A binder at this site had to handle grease and charge side by side. The target, a segment of the retrovirus-related Pol polyprotein from transposon TNT 1-94 (Pentapetalae), offered small nonpolar side chains on helices, next to a loop where acidic and basic residues lay close together. The structures and outcomes described here all came from computation, so they are plausible predictions that no experiment has checked.

Target sequence: MSSYKFDIDKFNGSNDFTLWKLKMKAVLVHQGCAAALEAADKLRITMTDDEKKAMLEKAHSLILLSLTDEVLREVSEETTAAGMWKMLEDKFP

Starting antibody Fv: VH: EVKLEESGGGLVQPGGSMKLSCAASGFFSNIRDMDWVRQSPEKGLEWVAEIQNYLGIKAIHYAESVKGRFTVSRDDSKSSVYLQMNSLRAEDTGIYYCSGGRFPYWGQGTLVTVSA VL: QVVLTQSPGIMSASPGEKVTITCSASSSVSNIYWFQQKPGTSPKLWIYSTSNLMSGVPARFRGSGSGTSYSLTISRMEAEDAATYYCQQYSNNQFTFGGGTKLEIK

Structure prediction before any mutation:
């Protein structure tokens, strides 16, 4: 069975953050969970609570798994995709 | 709230081209998903194309019956979505609707007739 | 591509009758959406994600099902419910619609 992982280098704090963000956004779009990084009022009105929860959890997991352990320790307190994304942006301008 | 209006339909010969527009009013910037759906007596409702814009990244998908012939685009600064239709066939005849937000919002439709 | 087959294609019901319209998928889908359409008007999203009524849809409507078998039920038919109903699904970046069920009032 072929791997379904996206071939994206983990962000290690020293590699190109802007490029990593672009690739990570593309992954979230292809996985159908990019709305997790949009404002809550941008969610479509026909999204059930269960669908929203699953989408938010999937996005958080995909971002988390795309970080090296060292970077992840810096942002691991963030339980949401949007929070983790913001903390990464704050720490790595 | 959100209102959609299609325009640009009419009569066209097979092999011809036509461009449809969908103008939105209301909170268009809150609608990341826009679709074209057509309807004919023979086929009923048929999804044609989707254009999404999340995080500045467009995702575009087409029904197999139109792939390679139709191009969907959007201009968010004008709150508009477009459908460029090329190499038109008789089976493309129908009422074309634009729809937003994964289908709670619909325009009134514009008729496209492809006839020799 | 998932094919949705609606049954029946056309039916009549008297006021007060229970109405059931079925939507059968050629392969398993996660959810079914239902649309109501009256002549000369655009389709209206009626039920989303299988069982959730859109705002303004009367409580007599119910959606249910899973896998390949889904239904729309009206507990007691009213004259205003006469319309064509379409089911729809999304999978593999494709939406498909059922062929429709025309519901008439007797």
């Amino acid at each position: 069975m072929s791997s379904y992982k996206f071939d994206i280098d983990k962000f290690n704090g020293s590699n190109d953050f802007t490029l990593w963000k672009l690739k990570m956004k593309a992954v979230l779009v292809h996985q159908g969970c990019a709305a997790a990084l949009e404002a809550a009022d941008k969610l479509r009105i026909t999204m059930t609570d269960d669908e929203k929860k699953a989408m938010l959890e999937k996005a958080h997991s995909l971002i988390l798994l795309s970080l090296t352990d060292e970077v992840l320790r810096e942002v691991s307190e963030e339980t949401t995709a949007a929070g983790m994304w913001k903390m990464l942006e704050d720490k790595f301008p | 709230e959100v209102k959609l209006e299609e325009s640009g339909g009419g009569l066209v010969q097979p092999g011809g081209s036509m461009k449809l527009s969908c103008a939105a009013s209301g909170f268009f910037s809150n609608i990341r998903d826009m679709d074209w759906v057509r309807q004919s007596p023979e086929k009923g409702l048929e999804w044609v194309a989707e254009i999404q814009n999340y995080l500045g990244i467009k995702a575009i998908h087409y029904a197999e019956s139109v792939k390679g012939r139709f191009t969907v685009s959007r201009d968010d600064s004008k709150s508009s979505v477009y459908l460029q239709m090329n190499s038109l066939r008789a089976e493309d005849t129908g009422i074309y609707y634009c729809s937003g937000g994964r289908f709670p919002y619909w325009g009134q439709g514009t008729l496209v007739t492809v006839s020799a | 591509q998932v094919v949705l087959t609606q049954s029946p294609g056309i039916m009549s019901a008297s006021p007060g009758e229970k109405v059931t319209i079925t939507c059968s998928a050629s392969s398993s889908v996660s959810n079914i959406y239902w649309f109501q359409q009256k002549p000369g008007t655009s389709p209206k999203l009626w039920i989303y994600s299988t069982s959730n009524l859109m705002s303004g849809v009367p409580a007599r409507f119910r959606g249910s099902g899973s896998g390949t078998s889904y239904s729309l039920t009206i507990s007691r038919m009213e004259a205003e419910d006469a319309a064509t109903y379409y089911c729809q699904q999304y999978s593999n970046n494709q939406f498909t619609f059922g062929g429709g069920t025309k519901l008439e009032i007797k």

Numbering runs sequentially along each chain. HC and LC mark the antibody's heavy and light chains, and residues without either label belong to the target. Each design was built on the best one so far, the reference, and compared with it.

## Design 1: HC 30 and 54

Relative to the starting reference, HC Asn30→Arg/HC Tyr54→Phe was predicted to weaken the interaction. HC Asn30 had rested against Lys42, and HC Tyr54 against Ala34, Ala35 and Glu38. The variant had no reliable pose. Arginine may have repelled Lys42, or the tyrosine hydroxyl may have been missed, but the two effects could not be separated.

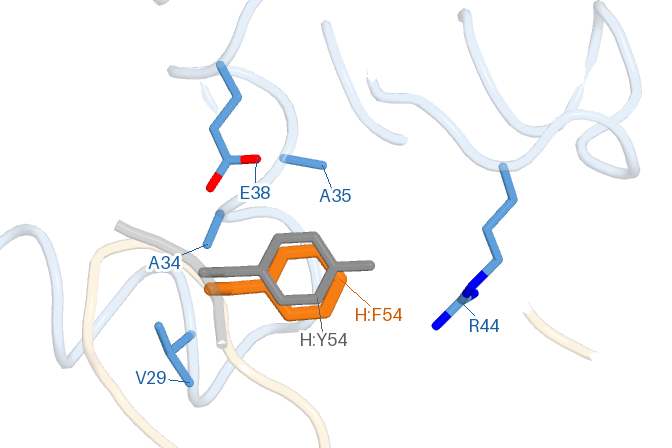
HC Tyr54→Phe near Ala34, Ala35 and Glu38, with the old side chain gray, the new one orange and target residues blue. Here and below, any dashes link polar atoms that lie close in one sampled model; only those that persist from model to model count as bonds in the text.

## Design 2: HC 30 and 57

I read HC Asn30→Met/HC Ile57→Gln as a large loss for predicted binding. HC Ile57, in CDR-H2, had lain across Lys25, Ala26 and Val29. The model could not place the variant with confidence, though a polar amide seemed ill suited to that largely nonpolar patch. Methionine also removed a polar group beside Lys42.

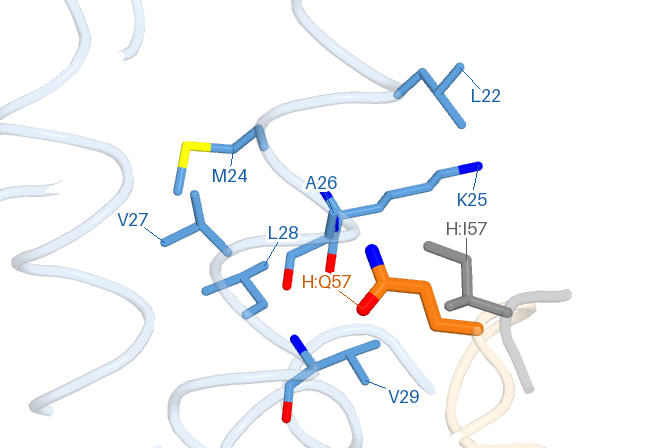
HC Ile57→Gln, laid onto the earlier pose, with Lys25, Ala26, Val29 and their neighbors.

## Design 3: HC 30 and 57

For modelled binding, HC Asn30→Asp/HC Ile57→Tyr was strongly detrimental. Aspartate could in principle have paired with Lys42, but no dependable pose emerged to show it. Tyrosine may have been too bulky for the surface isoleucine had covered, although either mutation could have been responsible.

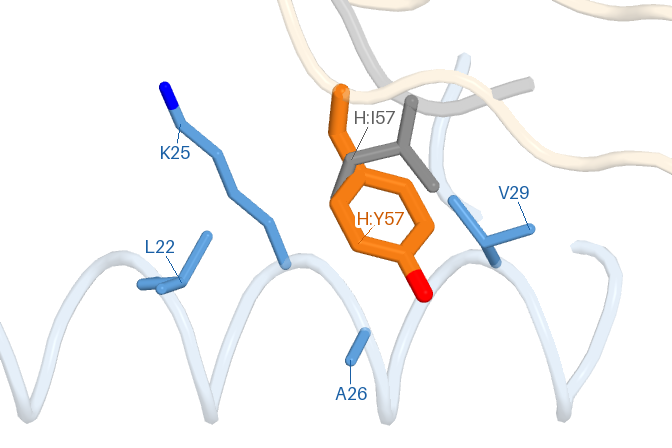
HC Ile57→Tyr with Leu22, Lys25, Ala26 and Val29.

## Design 4: HC 54 and 57

The predicted verdict on HC Tyr54→Ile/HC Ile57→Tyr was a badly impaired binder. The swap disturbed both the contact with Ala34, Ala35 and Glu38 and the one around Val29, leaving the pose uncertain. Every replacement of HC Ile57 had accompanied a large loss, which suggested a need for a compact aliphatic side chain, though none was tested alone.

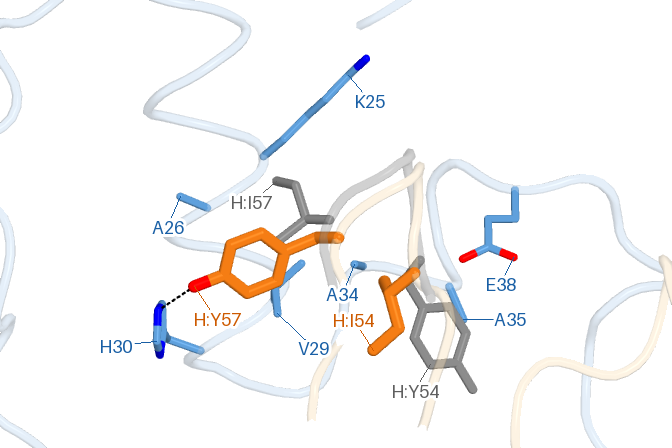
HC Tyr54→Ile/HC Ile57→Tyr with Lys25, Ala26, Val29, Ala34, Ala35 and Glu38.

## Design 5: HC 101 and LC 49

Compared with the reference, HC Gly101→Ser/LC Ser49→Lys made the predicted interaction far weaker. HC Gly101, in CDR-H3, had only grazed Arg44 and Thr46, while LC Ser49 had hydrogen-bonded to Glu51. Lysine offered a complementary charge, yet no convincing pose resulted. It may have been too long, or the heavy-chain loop may have needed glycine's flexibility.

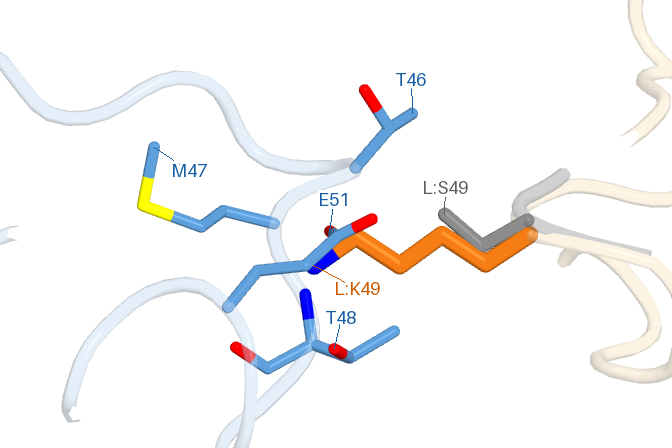
LC Ser49→Lys, laid onto the earlier pose, with Thr46, Met47, Thr48 and Glu51.

## Design 6: HC 32

To my eye, HC Arg32→Lys was a non-event for computed binding. Arginine, in CDR-H1, had packed against Glu38 and formed a salt bridge with it, while sitting near the like charge of Lys42. Lysine kept the bridge but lost both the packing and the unfavorable neighbor, changes that perhaps cancelled. The starting design remained the reference.

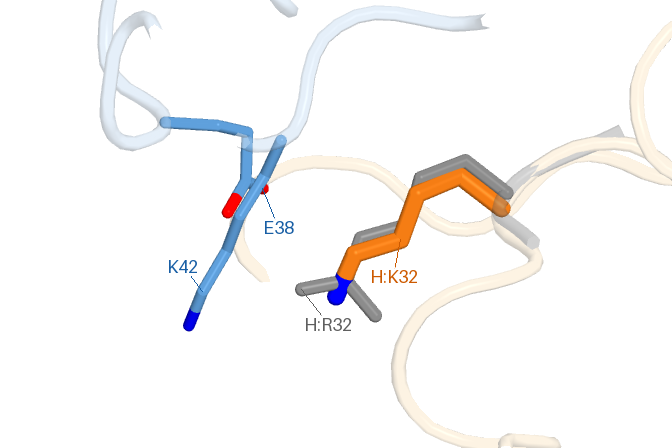
HC Arg32→Lys with Glu38 and Lys42.

## Design 7: HC 55 and 102

As far as predicted binding went, HC Leu55→Gln/HC Arg102→Glu was very harmful. HC Leu55 had nestled among Lys25, Ala34, Leu37 and Glu38, making a backbone hydrogen bond with the last. HC Arg102 had lain against Arg44, so charge reversal looked attractive on paper. With no trustworthy pose, I could only suspect that losing the leucine's nonpolar packing outweighed any benefit.

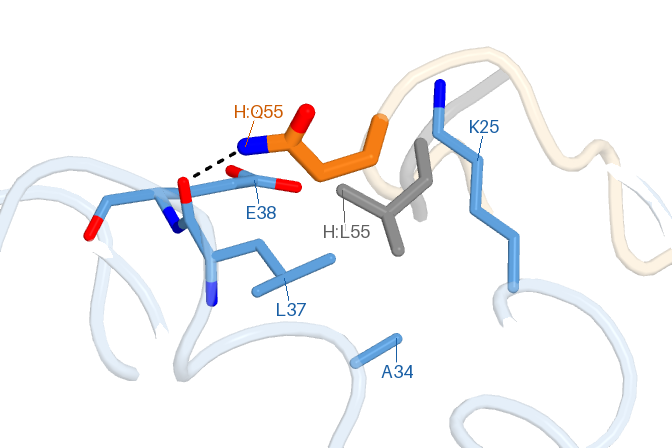
HC Leu55→Gln with Lys25, Ala34, Leu37 and Glu38.

## Design 8: LC 48

LC Tyr48→Leu came out of the calculation as an impaired binder. This framework tyrosine had packed against Thr46 in the target's loop, and the leucine variant could not be positioned reliably. As a lone mutation, it implicated the position directly. Presumably leucine lacked the ring's reach or its broad, flat face.

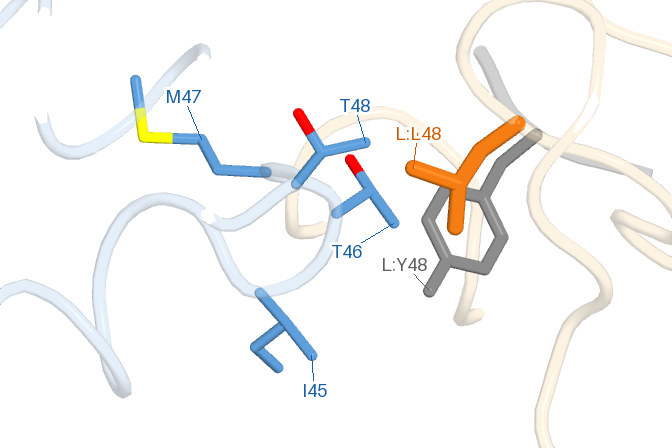
LC Tyr48→Leu with Ile45, Thr46, Met47 and Thr48.

## Design 9: HC 55 and LC 52

Against the reference, HC Leu55→Ser/LC Asn52→Thr was expected to bind more weakly. LC Asn52 had merely brushed Thr48, whereas HC Leu55 had been well embedded between Lys25, Ala34, Leu37 and Glu38. The new pose was unresolved, but I thought the small, polar serine the likelier cause, since it could hardly fill the leucine's place.

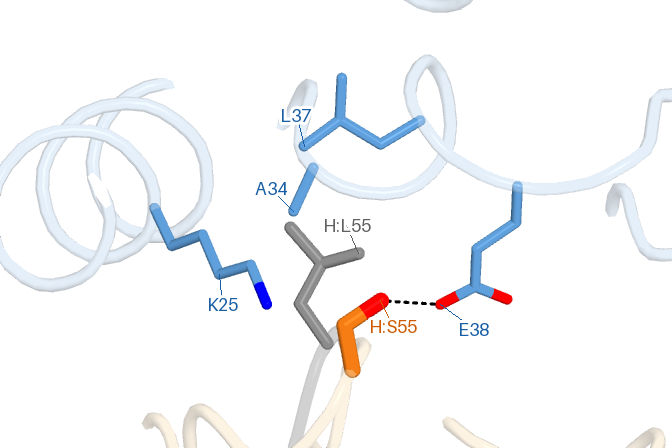
HC Leu55→Ser with Lys25, Ala34, Leu37 and Glu38.

## Design 10: HC 32 and 54

As I saw it, HC Arg32→Lys/HC Tyr54→Arg was a gain for predicted binding, and it became the reference. HC Arg54 kept tyrosine's contacts with Ala34 and Glu38, gave up Ala35, and took over the salt bridge to Glu38, despite approaching the positive Arg44. HC Lys32 now leaned on Lys42 instead. Elsewhere, HC Asp33 gained a salt bridge with Arg44, and HC Leu55 picked up Val29 while losing its backbone hydrogen bond.

Because the lysine alone had been neutral, the gain pointed to HC Arg54, at least alongside HC Lys32. Arginine probably suited the spot by combining a stem that could pack with a charged tip, which phenylalanine and isoleucine lacked.

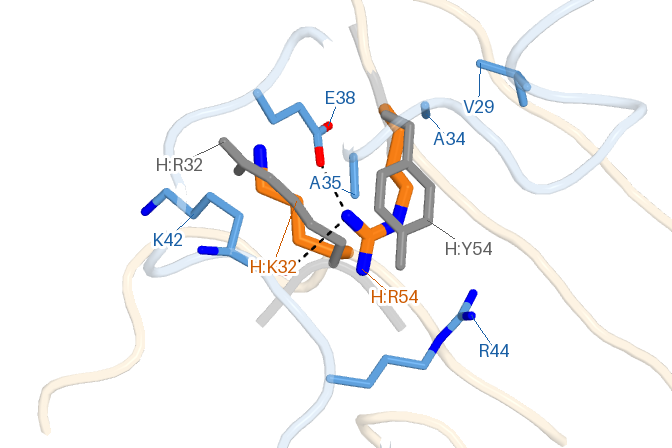
HC Arg32→Lys/HC Tyr54→Arg with Ala34, Ala35, Glu38, Lys42 and Arg44.

## Design 11: HC 55 and 59

In terms of modelled binding, HC Leu55→Lys/HC Ala59→Phe was severely detrimental. The pair put a charge where leucine had met Lys25, Val29, Ala34, Leu37 and Glu38, and a large ring where alanine had just reached Val29. No credible pose was found. Crowding was possible, but the result also matched the losses with the other polar replacements of HC Leu55.

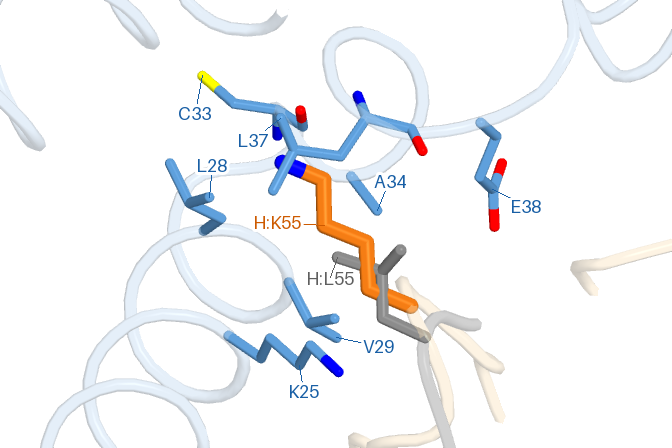
HC Leu55→Lys, laid onto the earlier pose, with Lys25, Val29, Ala34, Leu37 and Glu38.

## Design 12: HC 33

The computed verdict on HC Asp33→Trp was a much poorer binder. Aspartate had supplied the recently formed salt bridge to Arg44, and with tryptophan the pose became unreliable. An indole can stack on arginine, but here the lost charge, the added bulk or both apparently mattered more.

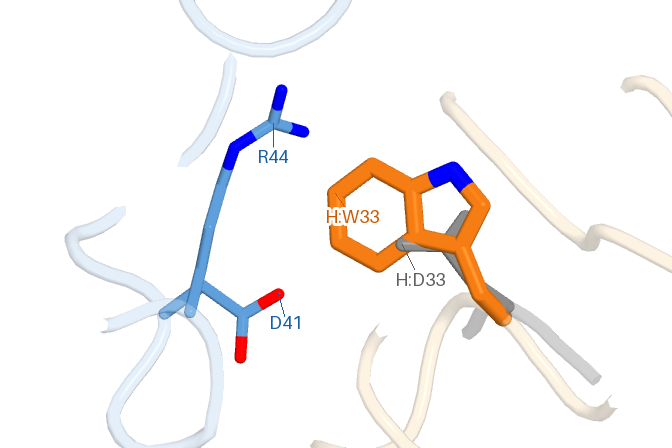
HC Asp33→Trp with Asp41 and Arg44.

## Design 13: HC 33

Relative to the reference, HC Asp33→Glu strengthened the predicted interaction and was carried forward. Glutamate retained the salt bridge to Arg44 and also packed against it, probably thanks to the extra methylene. HC Leu55 recovered its backbone hydrogen bond with Glu38 and let go of Val29. Taken with the tryptophan result, this suggested a position that wanted negative charge and a little more reach.

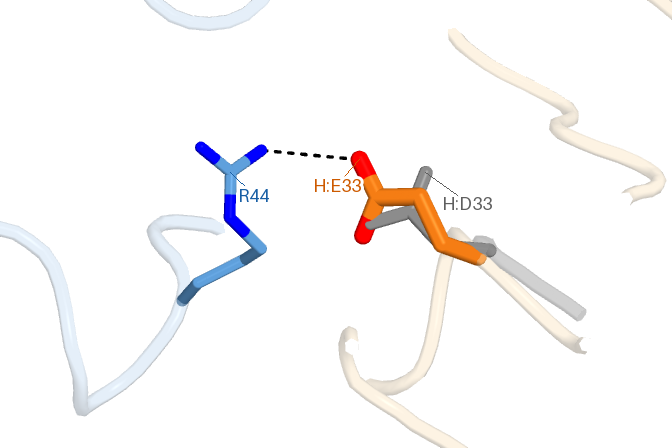
HC Asp33→Glu with Arg44.

## Design 14: HC 102

I counted HC Arg102→His as a loss for predicted binding. Histidine still packed against Arg44 and removed a like-charge pairing, and HC Arg54 no longer lay close to Arg44 either. However, the salt bridge from HC Glu33 disappeared. I inferred that HC Arg102 helped hold Arg44 in position for that bridge, which was worth more than the relief from repulsion.

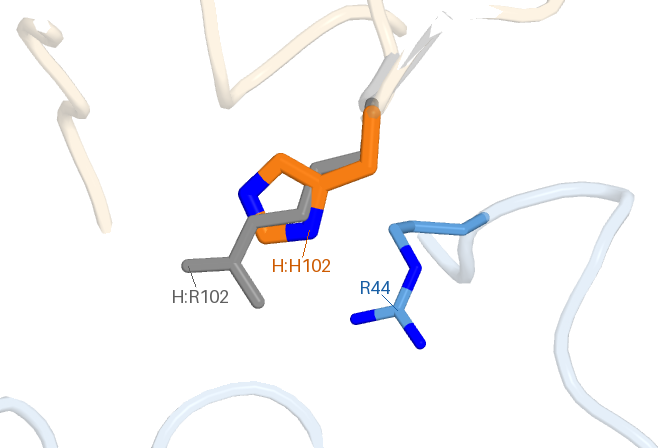
HC Arg102→His with Arg44.

## Design 15: LC 48 and 49

For expected binding, LC Tyr48→Ser/LC Ser49→Ala was detrimental. In the reference, LC Tyr48 had covered Thr46 and Thr48, and LC Ser49 had hydrogen-bonded to Glu51. Neither replacement kept a steady hold on the target, as might be expected after removing a ring and a hydrogen-bonding hydroxyl. HC Pro104 and LC Met54 gained contact with Thr46, evidently without making up the difference.

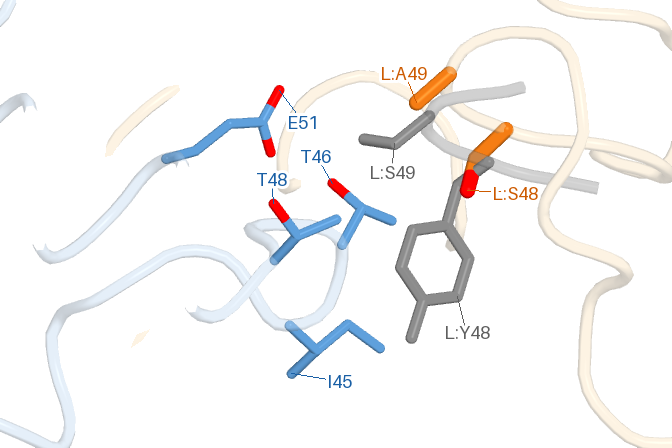
LC Tyr48→Ser/LC Ser49→Ala with Ile45, Thr46, Thr48 and Glu51.

## What the target wanted

The best overall was design 13, carrying HC Arg32→Lys/HC Asp33→Glu/HC Tyr54→Arg. It was predicted to bind far better than the start, though its interface was modelled with only moderate confidence.

Final sequence: VH: EVKLEESGGGLVQPGGSMKLSCAASGFFSNIKEMDWVRQSPEKGLEWVAEIQNRLGIKAIHYAESVKGRFTVSRDDSKSSVYLQMNSLRAEDTGIYYCSGGRFPYWGQGTLVTVSA VL: QVVLTQSPGIMSASPGEKVTITCSASSSVSNIYWFQQKPGTSPKLWIYSTSNLMSGVPARFRGSGSGTSYSLTISRMEAEDAATYYCQQYSNNQFTFGGGTKLEIK

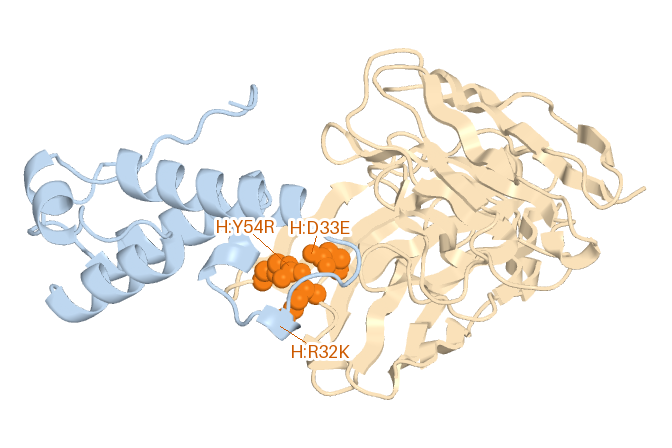
The final complex, with the target pale blue, the binder pale orange and side chains differing from the start as orange spheres.

The predictions favored matched charges along the target's loop. That meant arginine at HC 54, bridging to Glu38 and hydrogen-bonding to the Lys42 backbone, and glutamate at HC 33, facing Arg44. Arginine was also preferred to histidine at HC 102, while HC 32 tolerated either basic residue tried. HC Asn30 hydrogen-bonded to Lys42, and HC Pro104 packed against Ile45.

On the helical surface from Lys25 to Leu37, the models favored aliphatic HC Leu55 and HC Ile57, although that evidence came from paired mutations. On the light chain they favored the ring of LC Tyr48 over Thr46 and Thr48, and kept the small polar LC Asn31 and LC Ser49 on Glu51.

The changes to avoid, by these predictions, were polar residues at HC 55, glutamine or tyrosine at HC 57, a bulky uncharged group at HC 33, and a smaller side chain at LC 48. Removing an apparent charge repulsion was no sure gain when a neighboring salt bridge went with it.